# Side-chain changes in a minibinder for the exodeoxyribonuclease 7 small subunit

The binder covered a helical surface of the exodeoxyribonuclease 7 small subunit, where leucines, valines and a tryptophan lay among charged and polar side chains. All structures here were computed, and every effect on binding was inferred from those models rather than measured.

Target sequence: MPKPSQSSPPASSDPNADVAALGYEEARDELVTVVARLEAGAATLEESLALWERGEALATRCQEWLDGARERLSAVRDTAARTTDTTDDDEEIR

Starting binder, 88 residues: SSLARIVEELLEIIERFISVAKRFIRRVLRQMGMNDEEIEEFFEYIEEEEEEEEEEEYAAAGELGRVLVKLIRRLKSLKRIRRKLRAL

Modelled complex:
Amino acid sequence: MPKPSQSSPPASSDPNADVAALGYEEARDELVTVVARLEAGAATLEESLALWERGEALATRCQEWLDGARERLSAVRDTAARTTDTTDDDEEIR
Amino acid sequence: SSLARIVEELLEIIERFISVAKRFIRRVLRQMGMNDEEIEEFFEYIEEEEEEEEEEEYAAAGELGRVLVKLIRRLKSLKRIRRKLRAL
């Protein structure tokens, strides 16, 4: 019987909740925009803190995608080296 | 080669982010009354520090100290991301 993980503070609207659904290019493009806004210096301190928090979430998302891509490529190479030729199998290919 | 290019592009964006983050921290330190020499010593000190003892001291300095703690944590997070990307 698994135990539920209880976390979460209420607070409610997390303006960065959508970042988890972004693909790499989407997250990277928005990160560039966030950084450029911070560089422009027109935002108030409070607005800049919010932009910074979003930029950090986007940067983390990008880094997670790249870590995952590298790990998947390593696993594929290890499997392919052992079986020599599994690309003709299955599934989704035909 | 393609992955290396993508990693390099992201690293450039992260370096820009770290640079602007340091500018914001300088602004806050000046608002707390630090002069330029004290600010440079601050950055040298946090570059060497691995633990979070400093955060407790700054948080006790009031509202601006609490803002500073958040900024330091975020800068450290960006530097960790940079480190991980360089290891790819």

The binder met this surface mainly through helices 1 and 4. Helix 1 laid I13, F17, V20 and F24 along a nonpolar stretch that included target L31, V35, L38 and W52, while its E9 and R16 formed salt bridges with target R28 and E39. Helix 4 ran from target L49 past W52 and E56 to Q63. Each candidate was made by changing the incumbent, the best binder so far, and was compared with it.

Candidate 1. In the predictions, S2R appeared to be neutral. Neither serine nor arginine made steady contact with the target from this early position in helix 1, so the added charge had no evident partner. The starting design remained the incumbent.

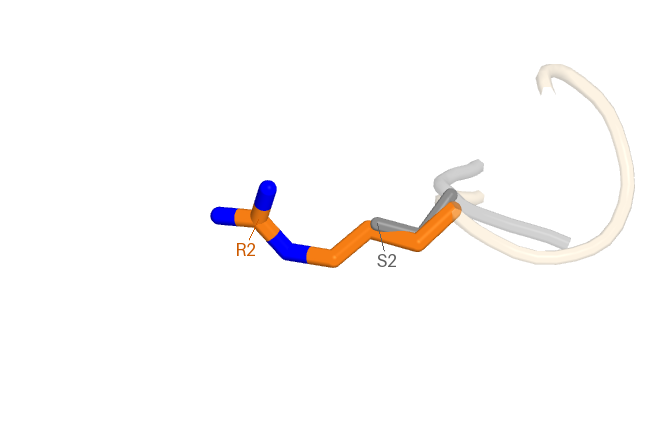
S2R, with the old side chain in gray and the new in orange; target residues, blue in close-ups, are too distant to appear here. In every panel, a dashed line is a polar contact in that particular model; the text goes by what most predictions agree on, which may be fewer bonds.

Candidate 2. It seemed that F17N left predicted affinity lower. From helix 1, the phenylalanine had nestled among target L31, V35, L38, W52 and G55, whereas asparagine retained only V35. A small polar amide probably could not replace a ring in so nonpolar a hollow, and the change was dropped.

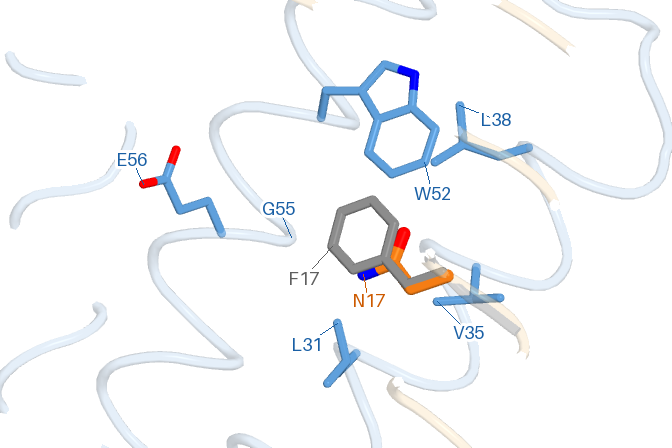
F17N with target L31, V35, L38, W52, G55 and E56.

Candidate 3. The computed effect of I14V on binding was neutral. This helix 1 isoleucine had only grazed target L31 and A59, and valine made no steady contact. There was apparently little to lose by removing a carbon, and the incumbent stayed.

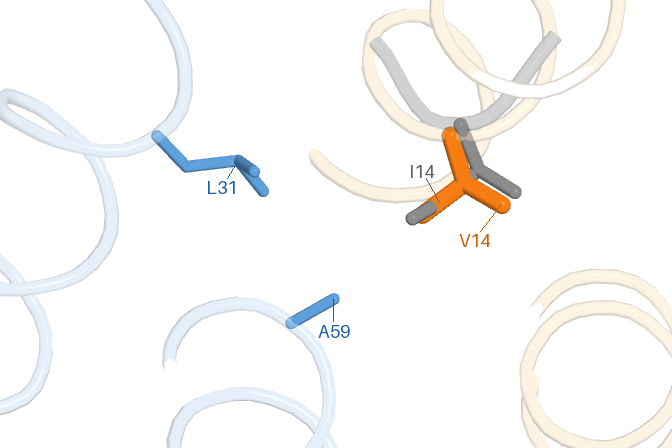
I14V with target L31 and A59.

Candidate 4. Introducing L71A and K84L into helix 4 left modelled affinity about the same. Alanine at 71 gave up the leucine's contact with target L49 but kept W52, and leucine at 84 rested against target Q63 as lysine had. The L49 contact looked dispensable, at least in this pairing. Neither change was kept.

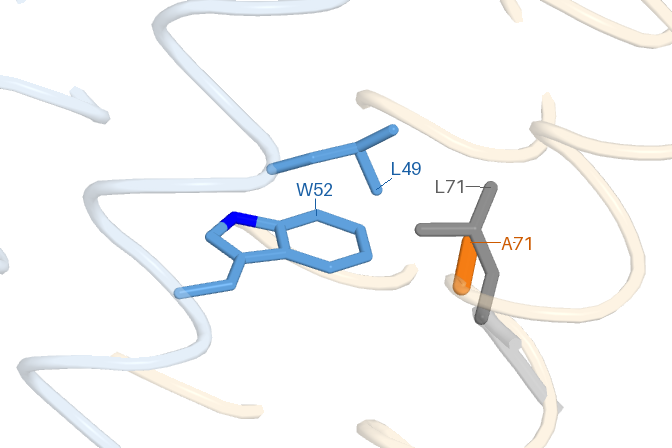
L71A with target L49 and W52.

Candidate 5. I13A with L85I appeared to have no real effect on predicted binding. In helix 1, I13 had pressed against target R28, L31 and V32, while alanine merely brushed L31, V32 and V35. In helix 4, position 85 stayed against target Q63, and binder I81 gained target T60. The contacts did not clearly explain why losing the bulk of I13 cost so little. The incumbent stood.

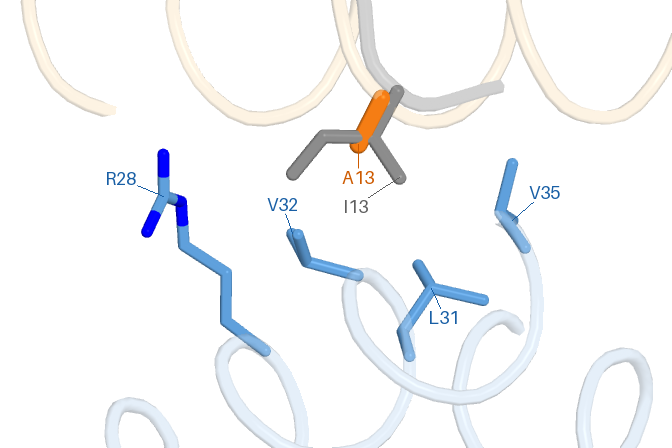
I13A with target R28, L31, V32 and V35.

Candidate 6. According to the models, F17W appeared to compromise binding severely. Tryptophan kept all the phenylalanine's partners and added target E56, but binder I25, I81 and K84 lost contact with target W52, A59 and Q63, respectively. The larger ring may have fitted the hollow poorly and disturbed packing elsewhere, so touching more residues locally was no guarantee of a better interface. The change was discarded.

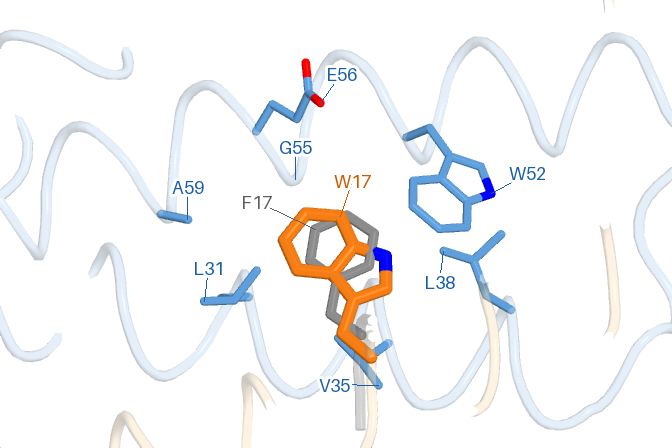
F17W with target L31, V35, L38, W52, G55, E56 and A59.

Candidate 7. It seemed that L71F and L85I together left computed affinity about where it was. Phenylalanine at 71 added target L45 to L49 and W52, and isoleucine at 85 preserved the contact with target Q63. Binder V28 and K70 also reached target L45 and L49, respectively. Extra coverage at this end brought no evident reward, and neither change was carried forward.

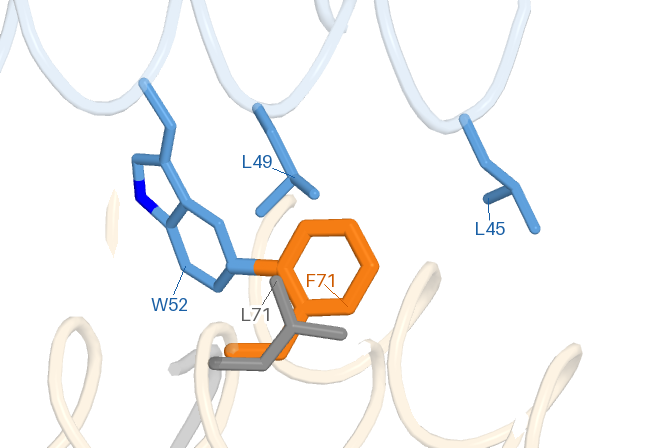
L71F with target L45, L49 and W52.

Candidate 8. The predicted effect of K84Q on binding was neutral. Glutamine, late in helix 4, lay against target Q63 as lysine had and added a hydrogen bond to it. Such a bond often just replaces bonds to water, which may explain the result. The incumbent was retained.

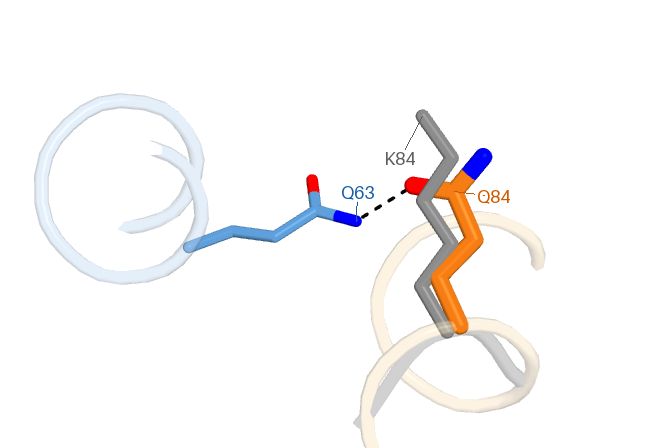
K84Q with target Q63.

Candidate 9. Introducing L85P decreased the binder's modelled affinity. Proline still touched target Q63, as leucine had, so lost contacts did not account for the decline. Proline lacks the backbone amide hydrogen that a helix relies on, and since isoleucine had been tolerated here in paired changes, strain near the end of helix 4 was a plausible cause. Leucine stayed.

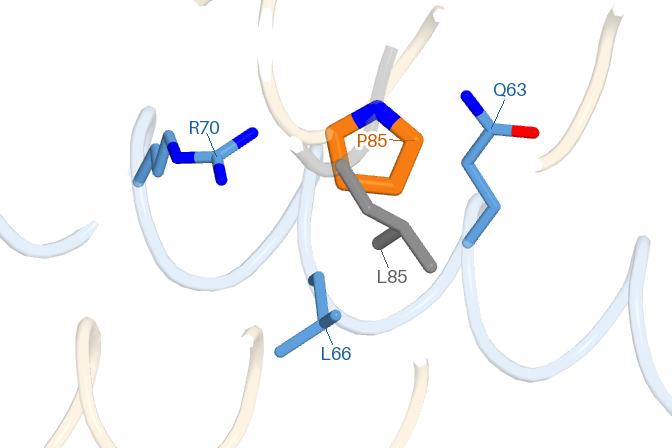
L85P with target Q63, L66 and R70.

Candidate 10. I81V appeared to make little difference to predicted binding. The shorter helix 4 side chain kept target Q63 but no longer reached A59, while binder L3 and V67 picked up target R70 and L49. The lost contact may have been minor or offset by those gains. The starting design was still the incumbent.

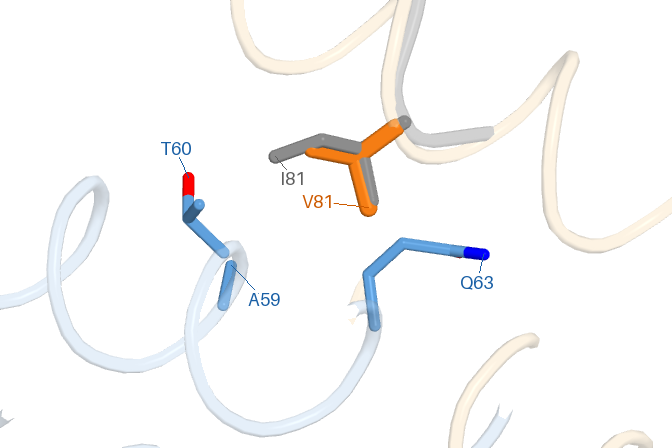
I81V with target A59, T60 and Q63.

Candidate 11. In the predictions, R74F appeared to boost binding. The helix 4 arginine had lain against target W52, E53 and E56, forming salt bridges with both glutamates. Phenylalanine kept the same neighbors without the bridges; elsewhere, binder V67 gained target L49 and binder I25 lost W52. Surface salt bridges often yield little because the charges must shed water to pair, and a ring beside the tryptophan may have been worth more. This candidate became the incumbent.

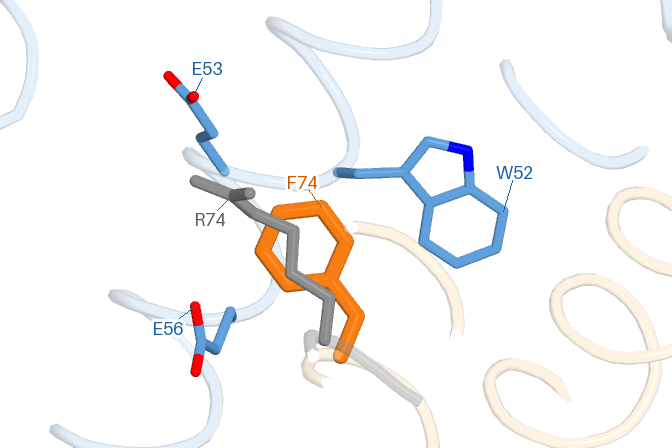
R74F with target W52, E53 and E56.

Candidate 12. It seemed that A21S left modelled affinity roughly unchanged. Serine preserved the helix 1 alanine's contact with target W52 and added a hydrogen bond to it. The cost of partly burying a hydroxyl may have cancelled that gain, and the change was not kept.

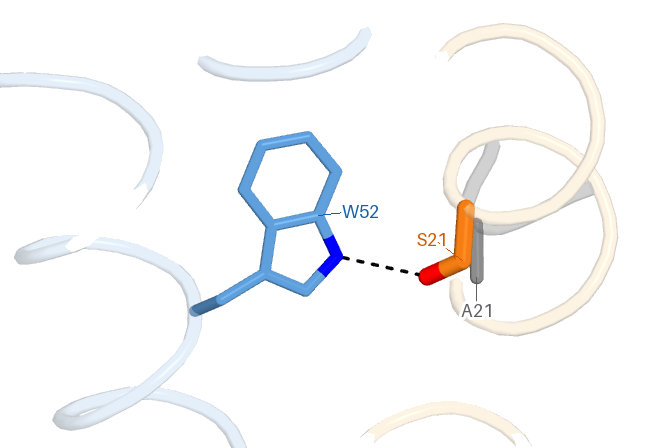
A21S with target W52.

Candidate 13. The computed effect of L10F on binding was neutral. Leucine in helix 1 had touched target C62, and phenylalanine extended to A59, Q63 and L66 as well. Binder K84 gained a salt bridge with target D67, but binder F17 and S77 lost their packing against target L38 and E56. Gains and losses perhaps balanced, and the incumbent held.

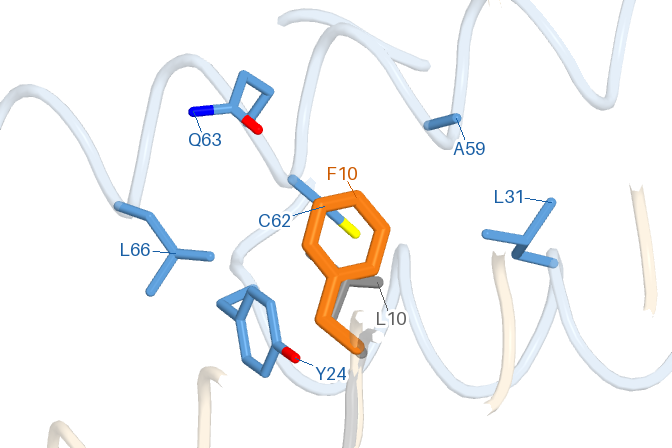
L10F with target Y24, L31, A59, C62, Q63 and L66.

Candidate 14. Introducing E63R and L78F into helix 4 increased predicted affinity. Binder position 63 had no steady target contact before or after. At 78, leucine had only skimmed target A59, whereas phenylalanine settled against W52, G55, E56 and A59. Binder F17 also gained target V34, and binder R23 gained E39. Glycine and alanine leave room on a helix surface for a ring, making F78 an attractive explanation, but neither change was tested alone and an effect of the charge reversal remained possible. Both passed into the new incumbent alongside R74F.

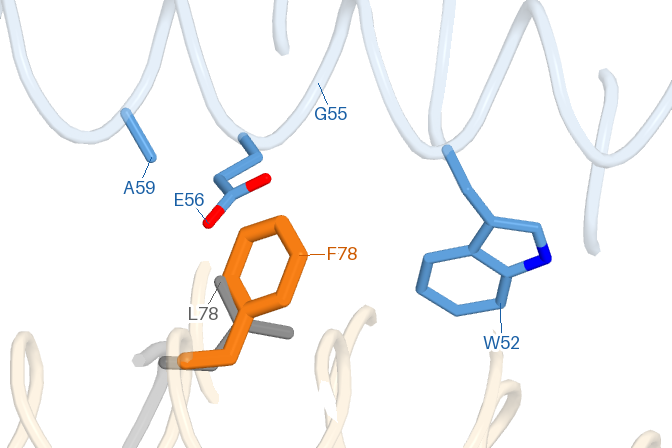
L78F with target W52, G55, E56 and A59.

Candidate 15. F17R appeared to impair modelled binding greatly. Arginine still reached target L31, V35, W52 and G55 but lost V34 and L38. Binder R23 also lost its hold on target E39, including a hydrogen bond to the backbone, and binder I81 lost target Q63. Burying a charge was probably costly. Taken with asparagine and tryptophan, the result suggested that this hollow required both nonpolar character and a particular size. F17 was retained.

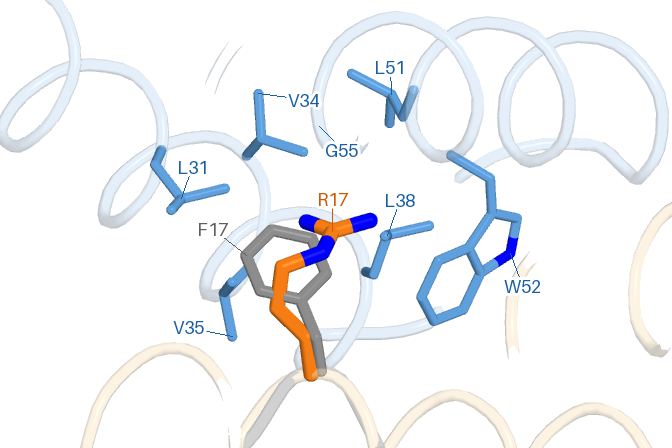
F17R with target L31, V34, V35, L38, L51, W52 and G55.

Candidate 16. According to the models, L3F appeared to be neutral. Leucine near the start of helix 1 had touched target R70, and phenylalanine added L66, A69 and L73. The wider contact did not explain the flat outcome, though a ring at the edge of an interface can remain largely exposed to water. The incumbent stayed.

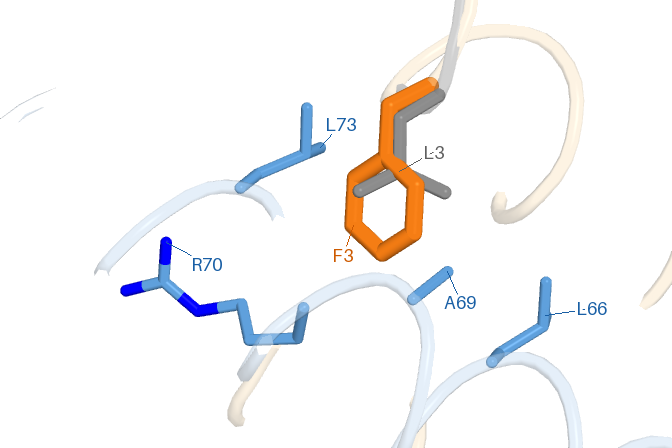
L3F with target L66, A69, R70 and L73.

Candidate 17. It seemed that K84R left predicted affinity about where it was. Arginine preserved the lysine's charge and its contact with target Q63, although binder I81 lost its own contact there. As with leucine and glutamine, this helix 4 position showed no clear preference, and the change was not adopted.

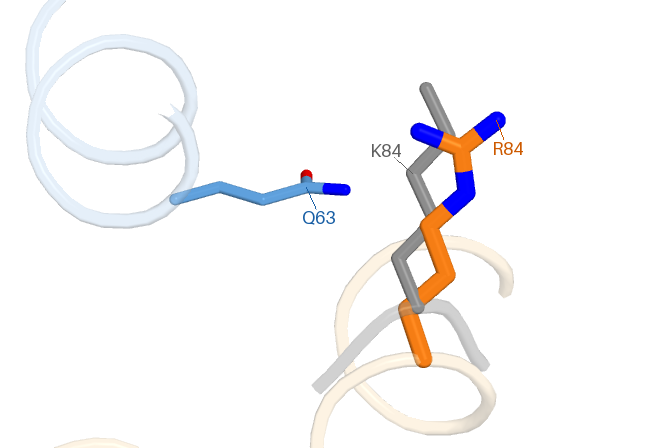
K84R with target Q63.

The best design overall was candidate 14, which carried E63R, R74F and L78F. It was predicted to bind better than the starting design, and its interface was modelled with confidence.

Final sequence: SSLARIVEELLEIIERFISVAKRFIRRVLRQMGMNDEEIEEFFEYIEEEEEEEEEEEYAAAGRLGRVLVKLIRFLKSFKRIRRKLRAL

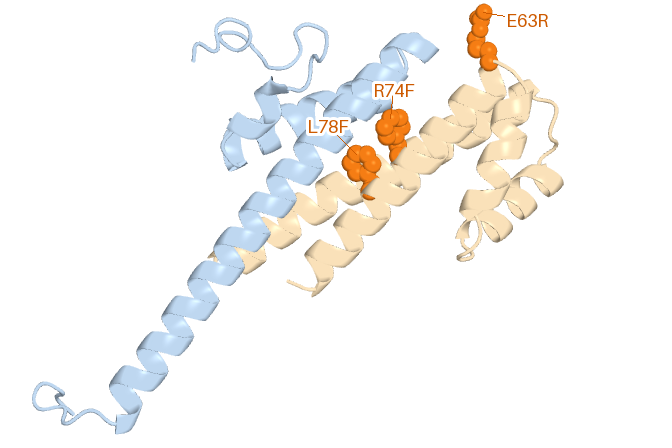
The final complex, with the target in pale blue, the binder in pale orange and the side chains that differ from the start as orange spheres.

For this target, the predictions favored well-fitted aromatic rings around W52 and the small G55 and A59 nearby. Binder position 17 had the clearest requirement: phenylalanine, facing target L31, V34, V35, L38, W52 and G55. Phenylalanine was also favored over a salt-bridging arginine at binder 74, and over leucine at 78 when accompanied by E63R. Binder V20 and F24 extended the nonpolar contact and E9 and R16 supplied salt bridges, though none of these was varied.

The predictions disfavored a small polar, charged or oversized side chain at binder 17, and proline at 85. They were largely indifferent to bigger rings at binder 3, 10 and 71 and to new hydrogen bonds from 21 and 84. What they favored was a close nonpolar fit around the target's tryptophan, presented on intact helices.